# Tuning a nanobody against a Hydrogenophaga RND transporter

The target, an RND transporter from Hydrogenophaga (possibly one domain of it): MHQPSSRTLQRLAARLATTVLIGSATIAHSQTAPPAPASPAASPAASLPLVAAEVRKVDLRAGKITLKHGEIPNLEMPPMTMVFVVEDAALLDQLKPGDRVKFTADKRLGSYKVLTLQRDE

The starting nanobody: QVQLQESGGGLVQTGGSLRLSCKASGRTSNIILIAWSRQAPGKQREFVASINLRDGTTYYSGSVKGRFTVSRDNAKETVYLQMNDLKPEDSAVYYCAAIVSIDDDDDYAFDMYWGRGTQVTVSS

The two are predicted to dock like this:
Amino acid sequence: MHQPSSRTLQRLAARLATTVLIGSATIAHSQTAPPAPASPAASPAASLPLVAAEVRKVDLRAGKITLKHGEIPNLEMPPMTMVFVVEDAALLDQLKPGDRVKFTADKRLGSYKVLTLQRDE
Amino acid sequence: QVQLQESGGGLVQTGGSLRLSCKASGRTSNIILIAWSRQAPGKQREFVASINLRDGTTYYSGSVKGRFTVSRDNAKETVYLQMNDLKPEDSAVYYCAAIVSIDDDDDYAFDMYWGRGTQVTVSS
């Protein structure tokens, strides 16, 4: 008989059902997410700000990348050149020194990690 | 392990100048970079300027480039922010921060240490 949290979920579901009245709600998936023209669409990890950088070194075997990056607002980190851990080695494929990229990063378990990365060119 | 103390804030008129100081103490030999950031009421803290203590490289935000200069005095373990041609938009609490290497063998493990801040107020 302890279900106070299910009422919160029921409120969310009712609001999602009401979104049908916002026009194409049946077309909006869980859409429910409001249109946010000021906010770009992002993956969950990419809710963090995208940062521009230049690749300075790629170490595929160690799963690391050296980036000369701009300010990283979520870390309050100034522009600098540093090494990041990249746990998804597929992100490092085809990168080479001099490439320009956009990336997101966070600090996890004492290490600075790239969460998403894409080549600009 | 690293303590930072800002000083030099105050009230100044538009077009005026101030020089902020960031004095570092404690285990300062591991400091890689000192940055200045600022926070105006109701806004997020934003980057202003930085100096890399290993190679002397400096960076400036677009809003301050050409008006602010960051420099260091190694003998006093102090980094300065010279602020010229101040505008009301420069009014904020100014913080210095240190990026410190904390592990020789754990590639690029860093901590950031922040000072308490110093108020800069630019009047019209």

The site centres on target residues Glu71 to Val83, where a loop carrying Glu76, Met77, Pro78 and Pro79 leads into a strand. The binder's framework and all three CDRs meet the loop, and CDR3 also covers the strand. Numbering is sequential along each chain, without an antibody scheme.

All structures and outcomes here are computed, not measured. Each trial makes one or more swaps in the incumbent, the best design so far.

## Trial 1: A35D

When you put A35D into the binder, predicted affinity falls sharply. Ala35 in CDR1 rests against target Pro78, whereas the aspartate variant cannot be placed reliably on the target. Burying a charge beside a nonpolar proline ring is probably costly. The starting design stays.

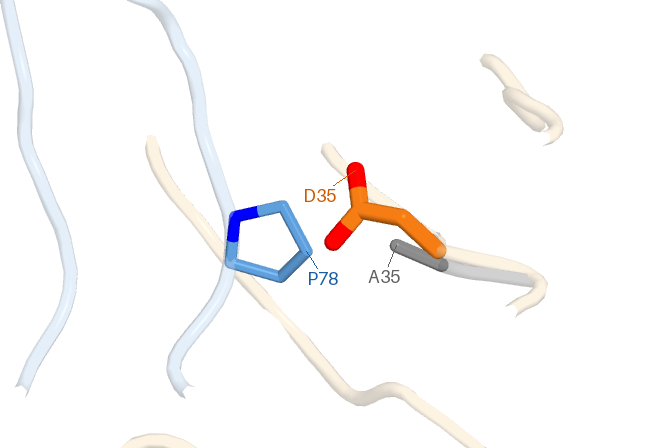
A35D overlaid on the earlier pose near target Pro78, with the old side chain gray, the new one orange and the target blue. Here and below, any dashes link polar atoms that lie close in one sampled model; the text counts only contacts that most of the models share.

## Trial 2: S50T+D106S

The S50T+D106S variant is expected to bind less tightly than the incumbent. In CDR2, Ser50 only grazes target Pro79, while Thr50 meets Pro78. Binder position 106 makes no lasting contact either way. Elsewhere, binder Leu33 loses target Pro78, and binder Asp107 loses its salt bridge to Lys64. Those losses may explain the drop, but neither swap can be blamed alone. Both are discarded.

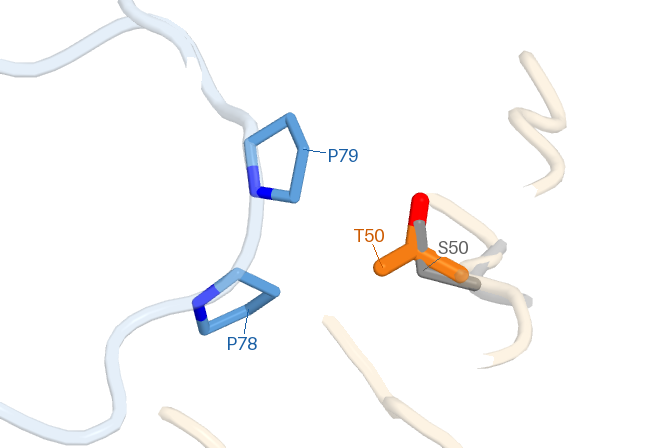
S50T beside target Pro78 and Pro79.

## Trial 3: M112R

Per the model, binding after M112R moves upward. Met112 in CDR3 lies against target Met77; arginine instead hydrogen-bonds to the backbone of target Leu75 and Glu76. Its long side chain ends in donors well suited to exposed carbonyls, a likely source of the gain.

The pose also shifts. Among other changes, binder Ser37 gains a hydrogen bond to target Glu76, while binder Phe47 loses one to Glu71. Arg112 is carried forward.

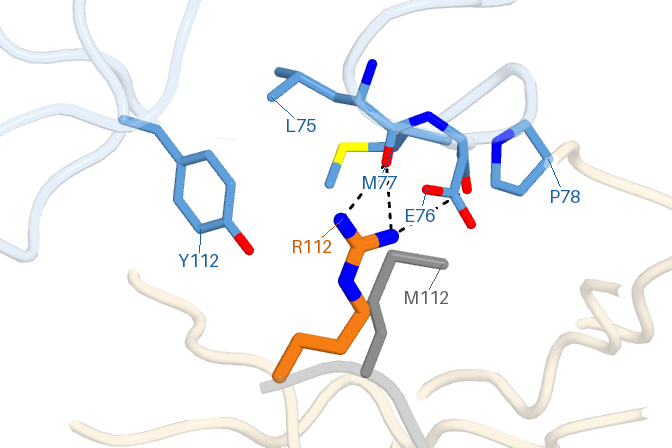
M112R with target Leu75, Glu76, Met77 and Pro78.

## Trial 4: L33F

With L33F on the binder, computed affinity decreases greatly. Leu33 in CDR1 touches target Pro78, and phenylalanine reaches both Pro78 and Met80 in a shifted pose. The contacts alone do not explain the loss, though the rigid ring may fit poorly here. Leu33 stays.

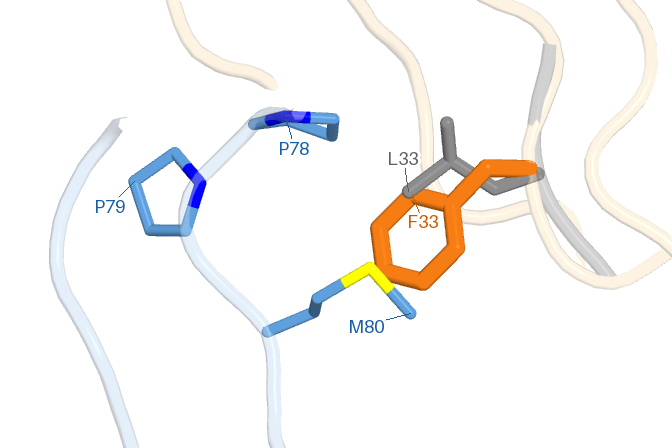
L33F near target Pro78, Pro79 and Met80.

## Trial 5: L33I+I99F

Put simply, L33I+I99F is predicted to make this binder stick more tightly. Binder position 33 moves from target Pro78 to Met80. In CDR3, Ile99 touches only Met80, whereas Phe99 spans Met77, Pro78 and Met80.

Aromatic rings pair well with methionine and proline, which may outweigh a lost salt bridge between binder Asp111 and target Lys107. The credit belongs to the pair, and both swaps are kept.

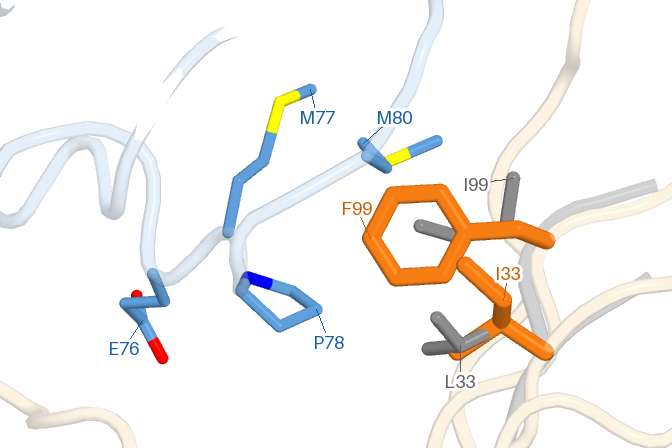
L33I+I99F with target Glu76, Met77, Pro78 and Met80.

## Trial 6: Y108L

The computed binding call for Y108L is essentially no change. Tyr108 in CDR3 lies against target Thr66, Thr81 and Met82, and its backbone hydrogen-bonds to that of Val83. Leucine gives up only Thr66, suggesting that the ring is dispensable. The incumbent stays.

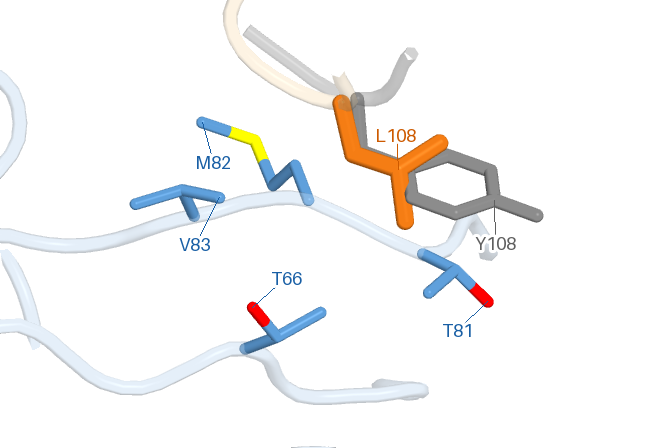
Y108L beside target Thr66, Thr81, Met82 and Val83.

## Trial 7: D106T

When you put D106T into the binder, predicted affinity roughly holds. Asp106 in CDR3 merely brushes target Val83, and threonine finds no stable partner as the pose shifts. This position seems to contribute little, and the swap is not kept.

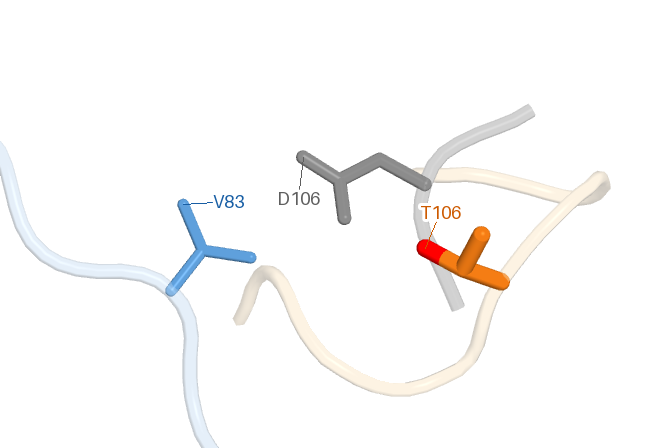
D106T near target Val83.

## Trial 8: Y108F

Taken alone, Y108F is expected to bind about as tightly as the incumbent. Despite a shifted pose, phenylalanine preserves the contacts with target Thr66, Thr81 and Met82 and the backbone bond to Val83. The hydroxyl appears unnecessary, but with nothing gained, Tyr108 remains.

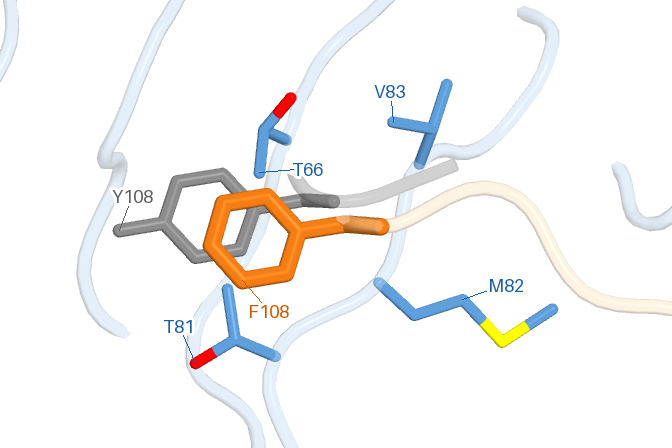
Y108F with target Thr66, Thr81, Met82 and Val83.

## Trial 9: F110H+R112F

Per the model, binding after F110H+R112F moves steeply downward. Phe110 in CDR3 covers target Met80 and Met82, while the more polar histidine touches Val83 instead. Binder Phe112 cannot make arginine's hydrogen bonds and settles against the target's Tyr112.

The pose shifts, and backbone pairing with target Val83 passes from binder Tyr108 to Ala109, as if CDR3 slips along the strand. Either swap could be responsible, and both are dropped.

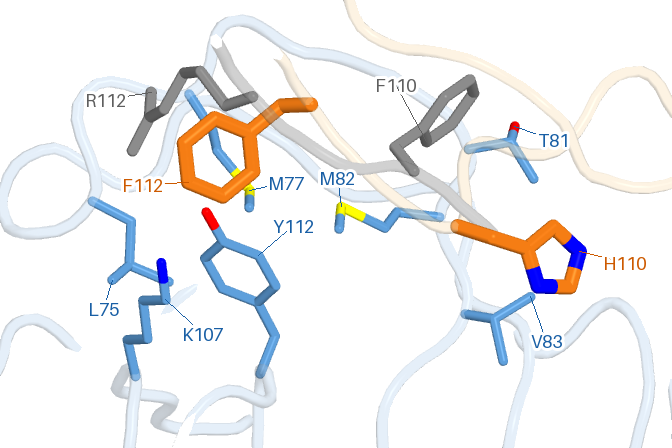
F110H+R112F among target Leu75, Met77, Met82, Val83 and Tyr112.

## Trial 10: A109E

With A109E on the binder, computed affinity increases. Ala109 in CDR3 hardly reaches target Val83. Glutamate rests against that valine and forms a salt bridge with target Lys64, so both length and charge plausibly help.

The pose adjusts too: binder Ala35 regains target Pro78 and binder Phe47 regains Pro79, although hydrogen bonds to target Glu71 and Glu76 are lost. Glu109 joins the incumbent.

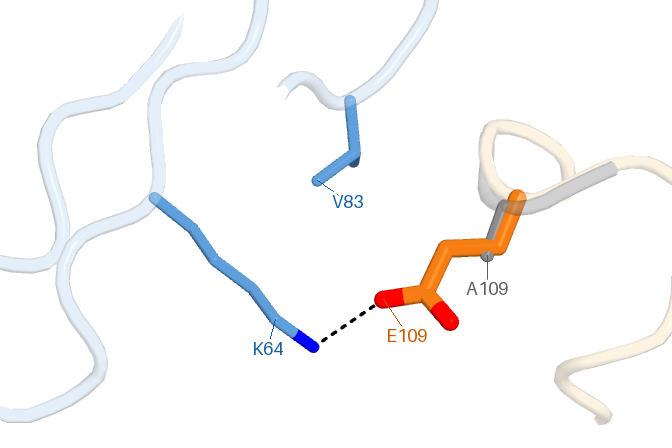
A109E beside target Lys64 and Val83.

## Trial 11: R112Y

Put simply, R112Y is predicted to make this binder stick far less tightly. Arginine's hydrogen bonds to the backbone of target Leu75 and Glu76 disappear, the pose shifts, and the new tyrosine only skims the target's Tyr112. This single swap suggests that those bonds matter considerably. Arg112 stays.

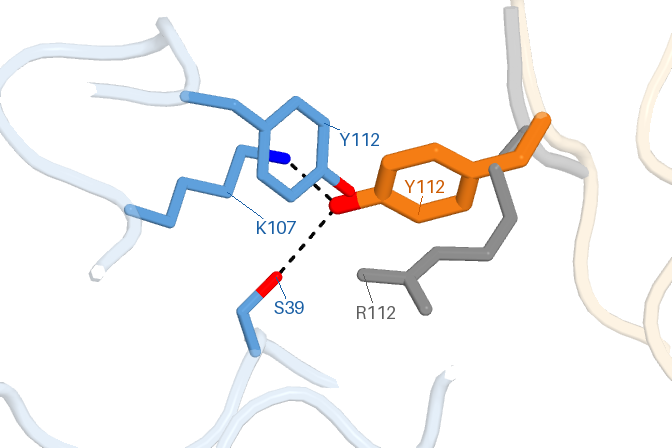
R112Y with target Ser39, Lys107 and Tyr112.

## Trial 12: Y108K

The computed binding call for Y108K is no real change. The pose shifts, yet lysine, like tyrosine, touches target Thr66, Thr81 and Met82 and keeps the backbone bond to Val83. Its hydrocarbon stem probably stands in for the ring. The incumbent is unchanged.

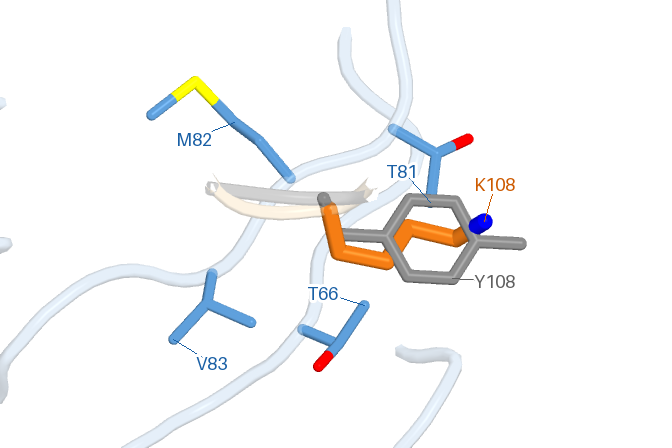
Y108K near target Thr66, Thr81, Met82 and Val83.

## Trial 13: E109I+R112Y

When you put E109I+R112Y into the binder, predicted affinity falls sharply. The binder adopts a different pose, with Ile109 against target Met82 in place of glutamate's contacts with Lys64 and Val83. Binder Tyr112 bonds to the backbone of target Leu75, but not Glu76. Since R112Y is already damaging alone, the share due to E109I is unclear. Neither is kept.

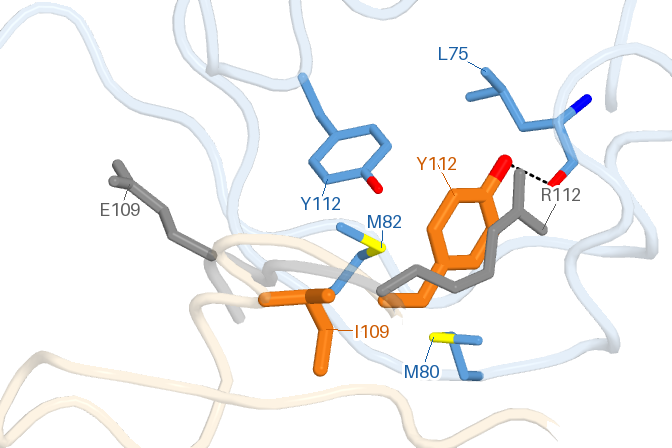
E109I+R112Y among target Leu75, Met80, Met82 and Tyr112.

## Trial 14: Y59W

Taken alone, Y59W is expected to bind less tightly than the incumbent. Tyr59 in CDR2 sits against target Pro79. Tryptophan keeps that contact and adds Glu71, but binder Ala35 loses target Pro78. The larger ring may disturb the fit around the prolines, and Tyr59 stays.

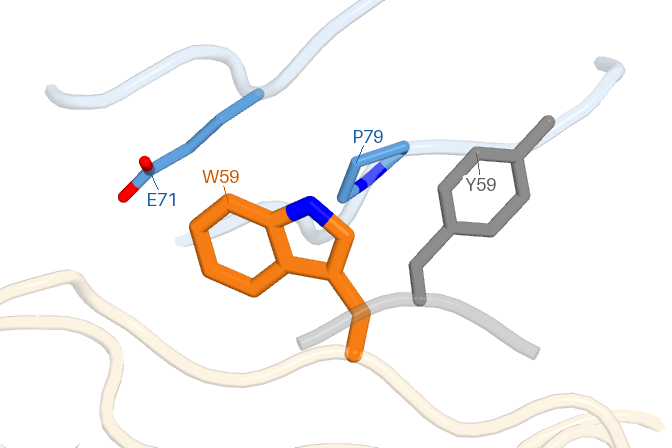
Y59W beside target Glu71 and Pro79.

## Trial 15: A35W+Y108I

Per the model, binding after A35W+Y108I moves far downward. Binder Trp35 still touches target Pro78, but the pose shifts. Ile108 contacts only target Val83, without tyrosine's backbone bond, and binder Glu109 loses that valine.

Tryptophan may crowd the loop, or branched isoleucine may upset the strand pairing. The trial cannot separate these effects, and both swaps are dropped.

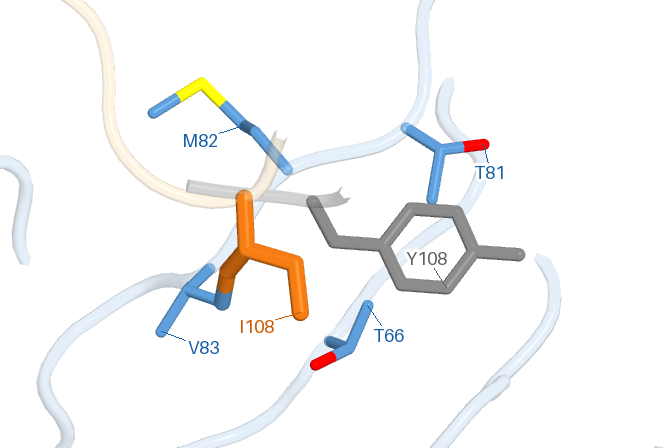
Y108I with target Thr66, Thr81, Met82 and Val83.

## Trial 16: I32R+Y108L

With I32R+Y108L on the binder, computed affinity roughly matches the incumbent's. Position 32 in CDR1 has no persistent target contact before or after. Leu108 keeps tyrosine's contacts and backbone bond and adds packing against target Val83. Binder Glu109 loses both Lys64 and Val83 on the target, so its salt bridge may not be essential in every setting. The incumbent stays.

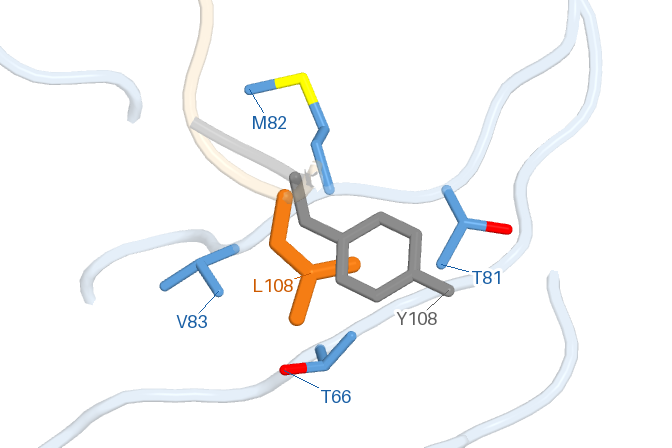
Y108L alongside target Thr66, Thr81, Met82 and Val83.

## The resulting design

The best design carries L33I+I99F+A109E+M112R. It is predicted to bind far better than the start, with a confidently modelled interface.

Its sequence: QVQLQESGGGLVQTGGSLRLSCKASGRTSNIIIIAWSRQAPGKQREFVASINLRDGTTYYSGSVKGRFTVSRDNAKETVYLQMNDLKPEDSAVYYCAAFVSIDDDDDYEFDRYWGRGTQVTVSS

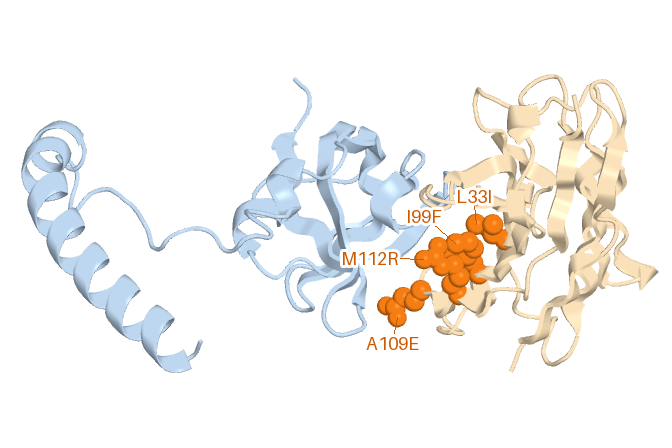
The final complex, with the target pale blue, the binder pale orange and side chains that differ from the start as orange spheres.

## What this target wants

The predictions favor nonpolar cover over the target's methionines and prolines. Binder Phe99 and Ile33, tested together, cover Met77, Pro78 and Met80, while binder Phe110 lies over Met80 and Met82. Binder Ala35, Phe47, Ser50 and Tyr59 surround the two prolines.

Around that patch, they favor well-placed polar groups. The clearest is arginine at binder position 112, donating hydrogen bonds to the backbone of target Leu75 and Glu76. Glutamate is preferred to alanine at binder position 109, near target Lys64. Framework Arg45 and Trp114 engage target Glu76, though neither is tested.

At binder position 108, backbone pairing with target Val83 appears to matter more than the side chain: tyrosine, phenylalanine, leucine and lysine serve about equally.

The predictions argue against aromatics at binder position 112, aspartate at 35, and extra bulk at 33 or 59. Tryptophan at 35, threonine at 50, isoleucine at 108 and histidine at 110 are suspect, but appear only in paired swaps. A larger side chain can touch more of this target and still lower predicted affinity.